# Shaping a minibinder against ElaA

The target is ElaA, a bacterial protein of the GNAT acetyltransferase family. The site comprises a largely helical stretch rich in hydrophobic side chains and a nearby region that runs from helix into loop. The binder is a helical miniprotein of 71 residues.

Target sequence: MTLSWTCKKFNDLSLTELYELLQLRSEVFVVEQACAFQDIDGQDMAAYHLLGHTPDGKLAAYARLFDAGIAYEEVSIGRVIVAPKFRRFGLGQELMRQAIAHCEQYFAPQPIKIGAQQYLERFYSSFGFVQCGDMYLEDGIPHIPMRRS

Starting binder: MKELREFLLSRKFTSDEYLKIIKELIEMYGEEKEKAKKRGIITTEKQKEILKLINELMPRAMKALEEEEKN

Here is the predicted structure of the unmutated complex.
């Protein structure tokens, strides 16, 4: 399955794009993971929003990209999601390749830092991320800081 | 927030106007969160009201867009 990729600053999102990404984030983080509905965290206006659509126009993959100094001193990637209906197609790897490529396109060369859920350590390691600090809890979920140079 | 909410919910806007309003509310949420964090407060009543308003406006925005696309 081949996705069409677009990446836009917050203010360039259309209504349909904003609705779709918020719906997907709510479906995954609030409903599926049973987390509190606080997915809107006030950082969306400072981000690039990376959207992956199927050929028939469904939002299948999403990530938020931050320039250095916004979420971390480094460039960062967050809210990494493959829609539940599309997880069988290896799209997580393609999403991360696209997210890294767009960071390199938009931002000056420098490390990328993520706050990864601990159980995904091997997945992120396959893209060159290395744990760079001790495990911490965020909303009761184990996380590790990881950096890609 | 009550007066802003009453104004916004009592009127019909174009899809483009709704989009601008919703983006501004998301920005307001972020500003309120930063103020609350400096005071050691996790969630204020204003934050809750802003989120509720975004959720109330989003279906109206989508309906406006749908109607405009028919015409």
């Amino acid at each position: 399955m081949t996705l069409s990729w677009t990446c836009k600053k917050f203010n360039d999102l259309s209504l349909t794009e904003l609705y779709e990404l918020l719906q997907l984030r709510s479906e995954v983080f609030v409903v599926e993971q049973a987390c509190a509905f606080q997915d809107i965290d006030g950082q969306d206006m400072a981000a690039y929003h990376l959207l992956g659509h199927t050929p028939d126009g469904k939002l299948a993959a999403y990530a938020r990209l931050f320039d250095a100094g916004i979420a971390y001193e480094e460039v960062s990637i967050g809210r990494v999601i493959v829609a539940p209906k599309f997880r069988r197609f290896g799209l997580g790897q393609e999403l991360m390749r696209q997210a890294i490529a767009h960071c390199e396109q938009y931002f000056a060369p420098q490390p990328i830092k993520i706050g990864a859920q601990q159980y995904l350590e091997r997945f992120y390691s396959s893209f060159g991320f290395v744990q760079c600090g001790d495990m911490y809890l965020e909303d009761g979920i184990p996380h590790i800081p990881m950096r890609r140079s | 927030m009550k007066e802003l909410r009453e104004f916004l919910l009592s009127r019909k806007f174009t899809s483009d106007e709704y989009l601008k309003i919703i983006k501004e509310l998301i920005e307001m949420y972020g500003e309120e969160k930063e103020k609350a964090k400096k005071r050691g407060i996790i969630t204020t009543e204003k934050q809750k009201e802003i989120l509720k308003l975004i959720n109330e406006l989003m279906p109206r925005a989508m309906k406006a867009l749908e109607e405009e696309e028919k015409n």

All structures and changes in binding described here come from computation, not from measurement. Each variant applies swaps to the best binder so far, called the parent, and is compared with it.

## Helix 3 of the binder

Problem: What happens with Q to M at position 47 and L to F at position 51, both in helix 3?

Solution: The variant ranks worse. Binder L51 packs against target I40, whereas F51 only grazes target Q38. Position 47 has no consistent contact either way. Binder K23 also loses its hydrogen bond to the target's F10 backbone.

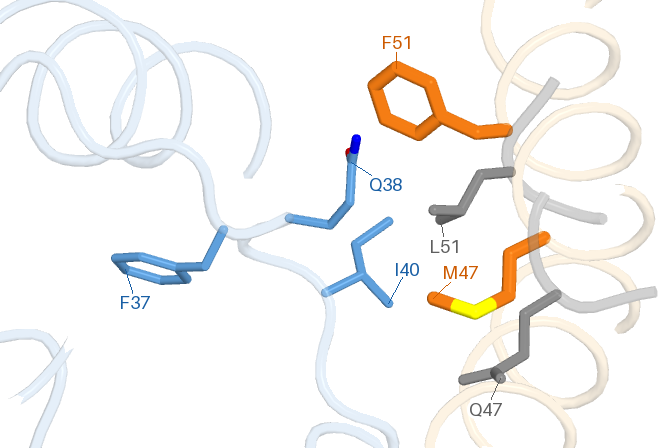
Binder swaps L to F at 51 and Q to M at 47 near target F37, Q38 and I40, with old side chains gray, new ones orange and target residues blue. Only one of the repeated predictions is pictured each time, with dashes for its possible hydrogen bonds; some don't hold up in repeat predictions, and the text doesn't count them.

Problem: How do L to Y at position 51 and A to G at position 61 fare?

Solution: The pair is predicted to be advantageous, and this variant becomes the parent. Binder Y51 keeps the packing on target I40, while G61, lacking a side chain, nearly lets go of target L15. Binder M62 gains target T16, but binder Y29 and L65 lose target D41 and L15, respectively. These mixed changes do not clearly explain the gain.

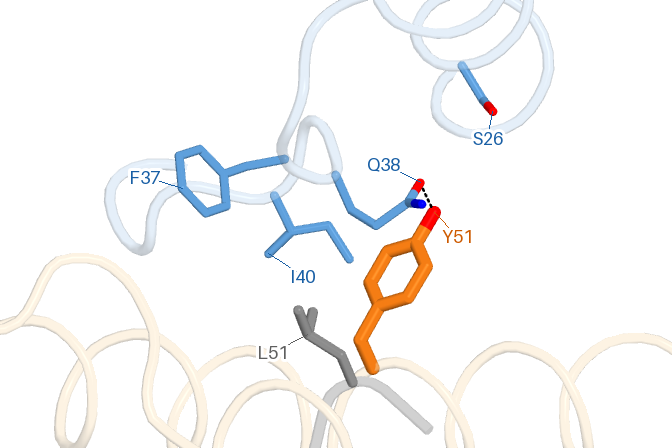
L to Y at 51, beside target F37, Q38 and I40.

## Helix 2 and the target's F10 patch

Problem: What comes of S to L at position 15 and I to V at position 26, in helix 2?

Solution: The variant ranks far worse, with no reliable binding pose. In the parent, binder S15 only brushes target L15, but binder I26 rests against target F10 and L18. Valine is a carbon shorter and may underfill that patch, though either swap could be responsible.

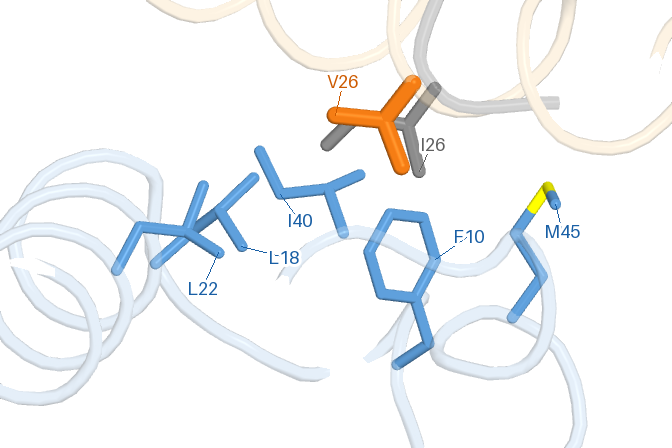
I to V at 26, near target F10, L18 and L22.

Problem: What about I to W at position 26 with M to W at position 58?

Solution: Together they are predicted to destabilize the complex severely, leaving its arrangement uncertain. The parent's I26 sits on target F10 and L18, and its M58, in helix 3, on target Y19. Tryptophan is hydrophobic, but its rigid rings may not fit these spaces.

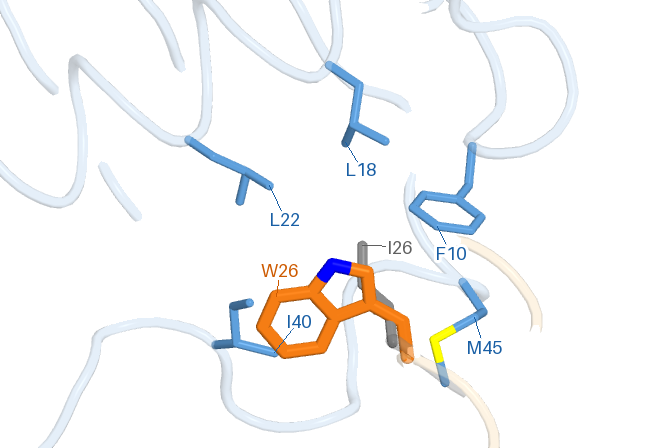
I to W at 26, overlaid on the parent's pose near target F10, L18 and L22.

Problem: Suppose I to W at position 26 comes with G to T at position 61?

Solution: This ranks far worse too, and no dependable pose emerges. Threonine adds a branched side chain where binder G61 skims target L15. Tryptophan at 26 is common to both variants, which suggests crowding near target F10 without proving it.

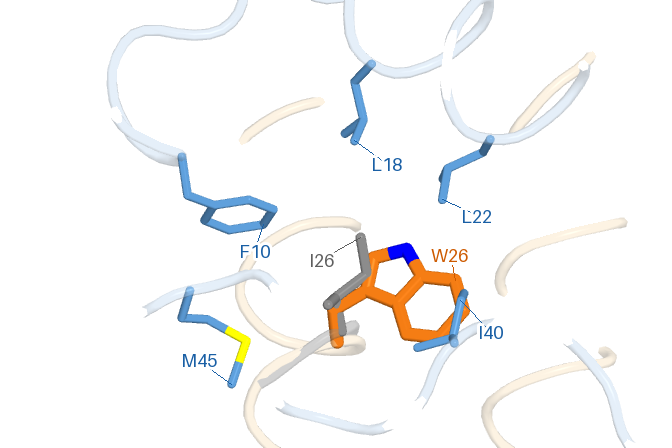
I to W at 26, superimposed on the parent's pose beside target F10, L18 and I40.

## The binder's loop and flanking helices

Problem: How does the binder take Y to I at position 29, I to L at 42, T to V at 43 and L to Y at 65?

Solution: The combination is predicted to stabilize the complex, and all four swaps enter the parent. Binder I29 keeps tyrosine's packing on target I40. In the loop, L42 gains a contact with target Q38, while V43 loses threonine's contact with target F37. Binder Y65 now packs against target T16, and Y51 reaches target A36. Broader packing may explain the gain, but no swap can be singled out.

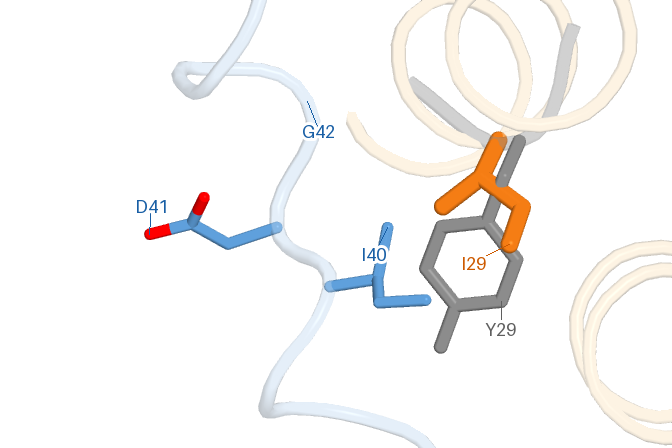
Y to I at 29, beside target I40, D41 and G42.

Problem: What follows from E to A at position 27 and I to H at 29?

Solution: The pair is predicted to be damaging. Binder A27 still touches target M45, and H29 keeps target I40 while adding a hydrogen bond to its backbone. Burying polar histidine may cost more than the bond repays, or the long glutamate may be missed.

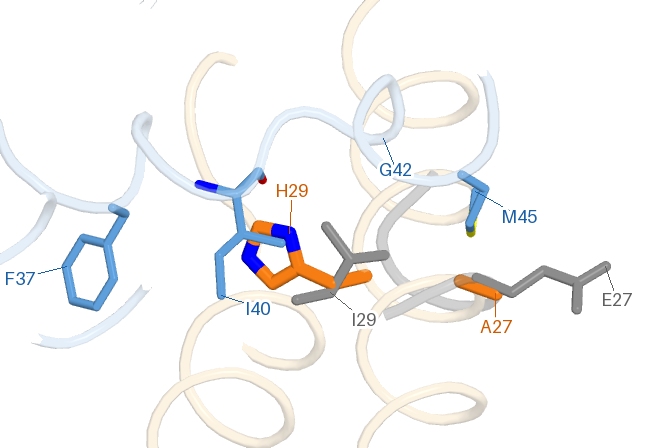
I to H at 29 and E to A at 27, near target I40 and M45.

Problem: And I to V at position 26 with L to F at 42?

Solution: This variant ranks worse. Binder I26 spans target F10, L18 and I40, but V26 reaches only F10. Binder F42 meets target Q38 just as leucine does, so the thinner hydrophobic packing at 26 is the likelier cause.

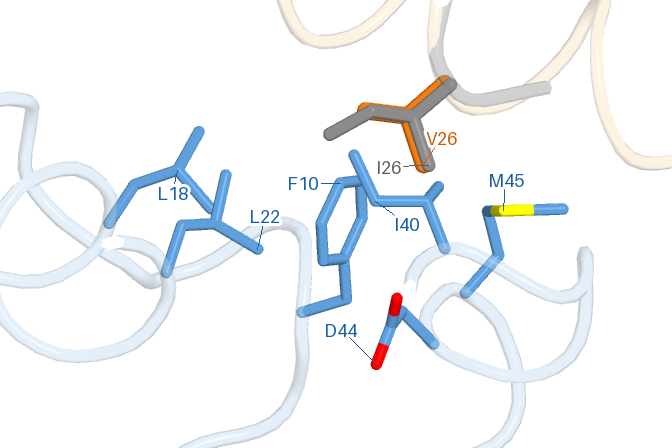
I to V at 26, among target F10, L18 and I40.

Problem: What results from I to V at position 22, E to D at 27, I to A at 29 and M to Q at 58?

Solution: The set is predicted to be very damaging, and the binder cannot be placed reliably. In the parent, position 22 grazes target L15 and L18, while 27, 29 and 58 lie against target M45, I40 and Y19, respectively. Every swap shortens a side chain or makes it more polar, plausibly eroding that packing.

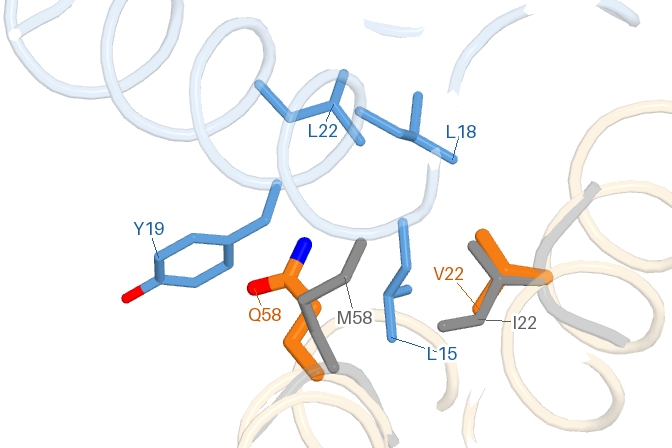
M to Q at 58 and I to V at 22, overlaid on the parent's pose near target L15, L18 and Y19.

## The surfaces facing target L15 and F37

Problem: What is the effect of L to E at position 19, K to G at 48, M to E at 62 and Y to F at 65?

Solution: The variant ranks far worse and lacks a trustworthy pose. The parent's L19 and M62 both cover target L15, so glutamates there would probably bury charge against a hydrocarbon. Glycine also removes the side chain resting on target F37. The loss of tyrosine's hydroxyl near target T16 cannot be judged separately.

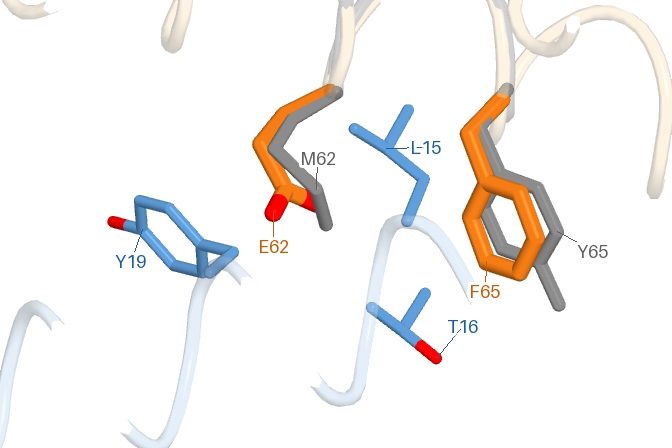
M to E at 62 and Y to F at 65, laid over the parent's pose by target L15, T16 and Y19.

Problem: How about S to E at position 15, K to H at 33, Q to L at 47 and Y to M at 51?

Solution: Strong destabilization of the complex is predicted, with no convincing pose. The parent's Y51 packs against target A36, F37 and I40 and hydrogen-bonds to the A36 backbone. Methionine lacks both ring and hydroxyl, making it a suspect. Binder S15 and Q47 touch the target only lightly, while K33 lies against target D41.

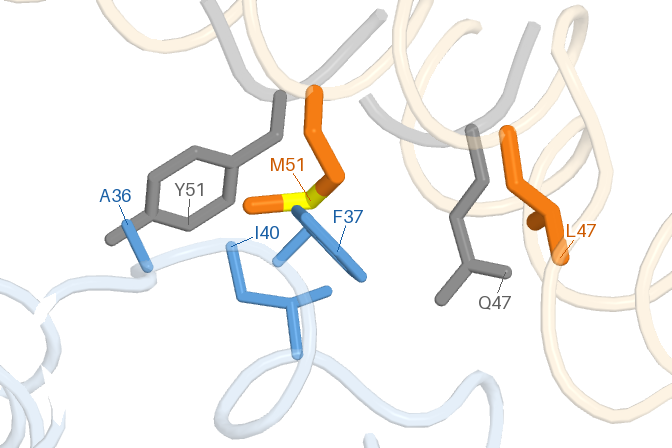
Y to M at 51 and Q to L at 47, near target A36, F37 and I40.

Problem: Where do L to M at position 19, K to F at 23, G to P at 30 and L to M at 42 lead?

Solution: They rank far worse, and the pose is unresolved. Phenylalanine cannot reproduce binder K23's hydrogen bonds to the backbone of target N11 and L13, and proline may distort helix 2 near target G42. The methionines replace leucines that meet target S14, L15 and Q38. Any of these could contribute.

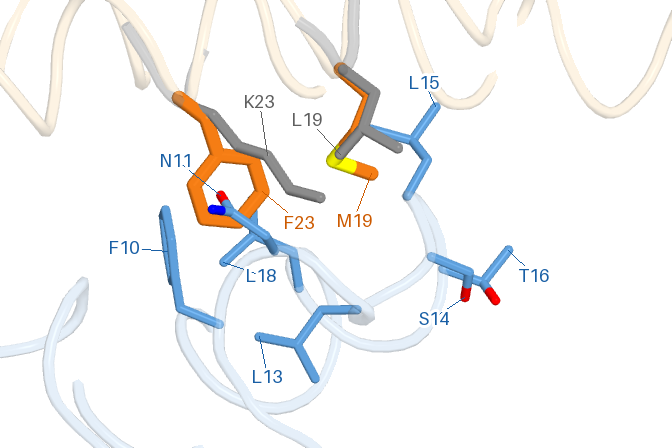
L to M at 19 and K to F at 23, overlaid on the parent's pose near target F10, N11, L13 and L15.

Problem: What do K to A at position 33 and Y to L at 65 do?

Solution: The variant ranks better and becomes the parent. Binder A33 and L65 only brush target D41 and T16, where their predecessors pack, and binder Y51 loses its packing on target A36. The contacts do not explain this gain, although alanine and leucine both suit helices.

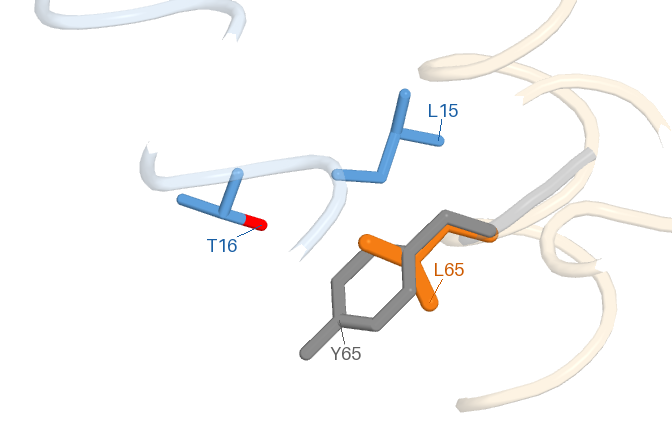
Y to L at 65, beside target L15 and T16.

Problem: What happens with L to A at position 19, I to L at 26, I to S at 29 and Y to I at 51?

Solution: These are predicted to be highly damaging. Binder A19 loses target S14, L26 loses target L18, and S29 only skims target I40 and G42. Binder I51 keeps target F37 and I40, but K52 loses F37. Several small packing losses probably add up.

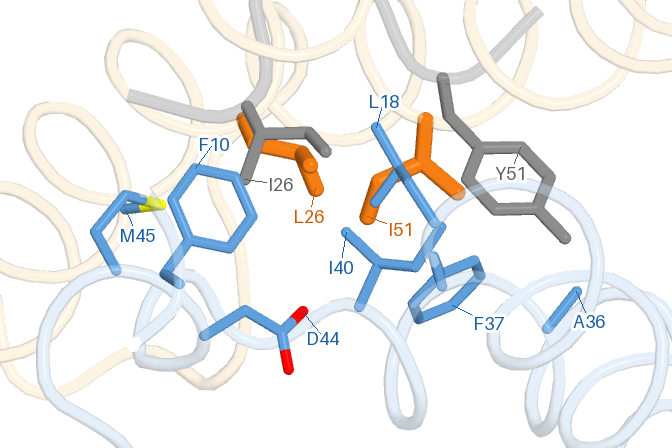
I to L at 26 and Y to I at 51, near target F10, L18, F37 and I40.

Problem: How do K to R at position 48 and G to F at 61 compare with the parent?

Solution: They rank far worse, without a credible pose. Arginine keeps the charge of binder K48, which rests on target F37. Phenylalanine is the more drastic change and may crowd target L15, which binder G61 just brushes.

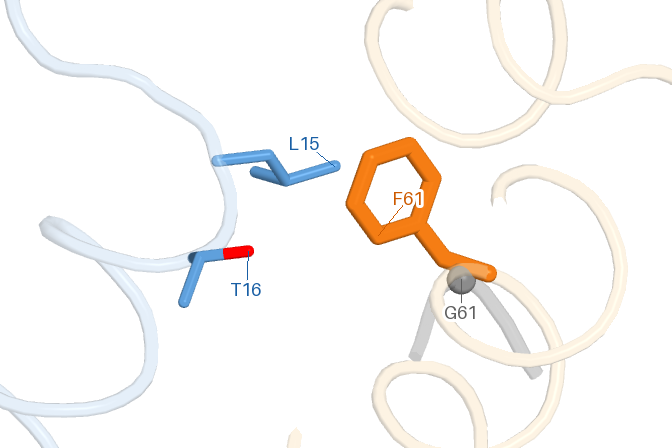
G to F at 61, near target L15 and T16.

Problem: What of L to M at position 19 and E to Q at 27?

Solution: The pair is predicted to destabilize the complex. Binder M19 retains target S14 and L15, and Q27 retains target M45. Binder K23 and V43 even gain target L18 and Q38, respectively, so the contacts leave the decline unexplained.

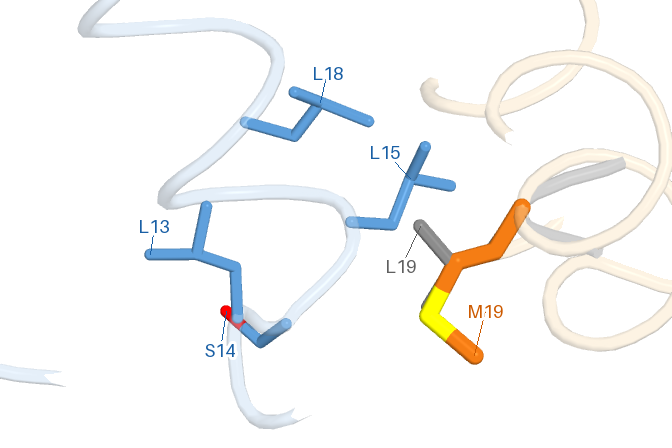
L to M at 19, beside target S14, L15 and L18.

## The whole interface

The best design ranks far better than the start and has a confidently predicted interface. It carries I29, A33, L42, V43, Y51 and G61, with position 65 back at leucine.

Final binder: MKELREFLLSRKFTSDEYLKIIKELIEMIGEEAEKAKKRGILVTEKQKEIYKLINELMPRGMKALEEEEKN

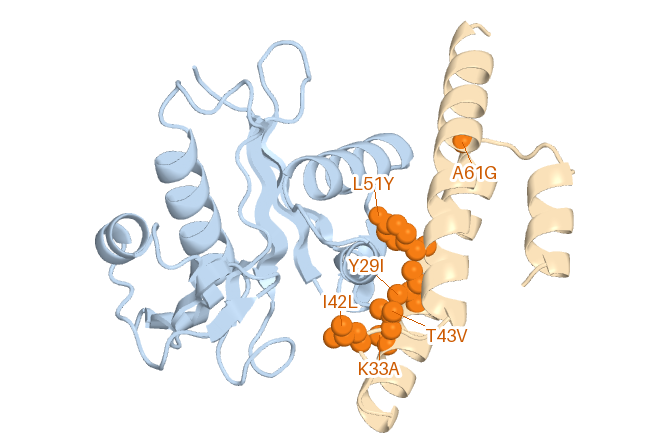
The final complex, with the target pale blue, the binder pale orange and side chains that differ from the start as orange spheres.

Because swaps come in groups, preferences at single positions are inferences. The predictions favor hydrophobic cover for the target's helical stretch: binder L19 on target L15, I26 across target F10, L18 and I40, M58 on target Y19, and M62 over target L15, T16 and Y19. Binder K23 adds hydrogen bonds to the backbone of target N11 and L13, and E27 lies against target M45.

In the other region, they favor binder I29 on target I40, Y51 across target F37 and I40, and L42 on target Q38, with V43, K48 and K52 against target F37. Small residues suit binder positions 33 and 61.

The predictions argue against resizing or reshaping I26, adding bulk at 61, replacing Y51, putting proline in helix 2, and placing charged or polar side chains at the hydrophobic binder positions 19, 29, 58 and 62.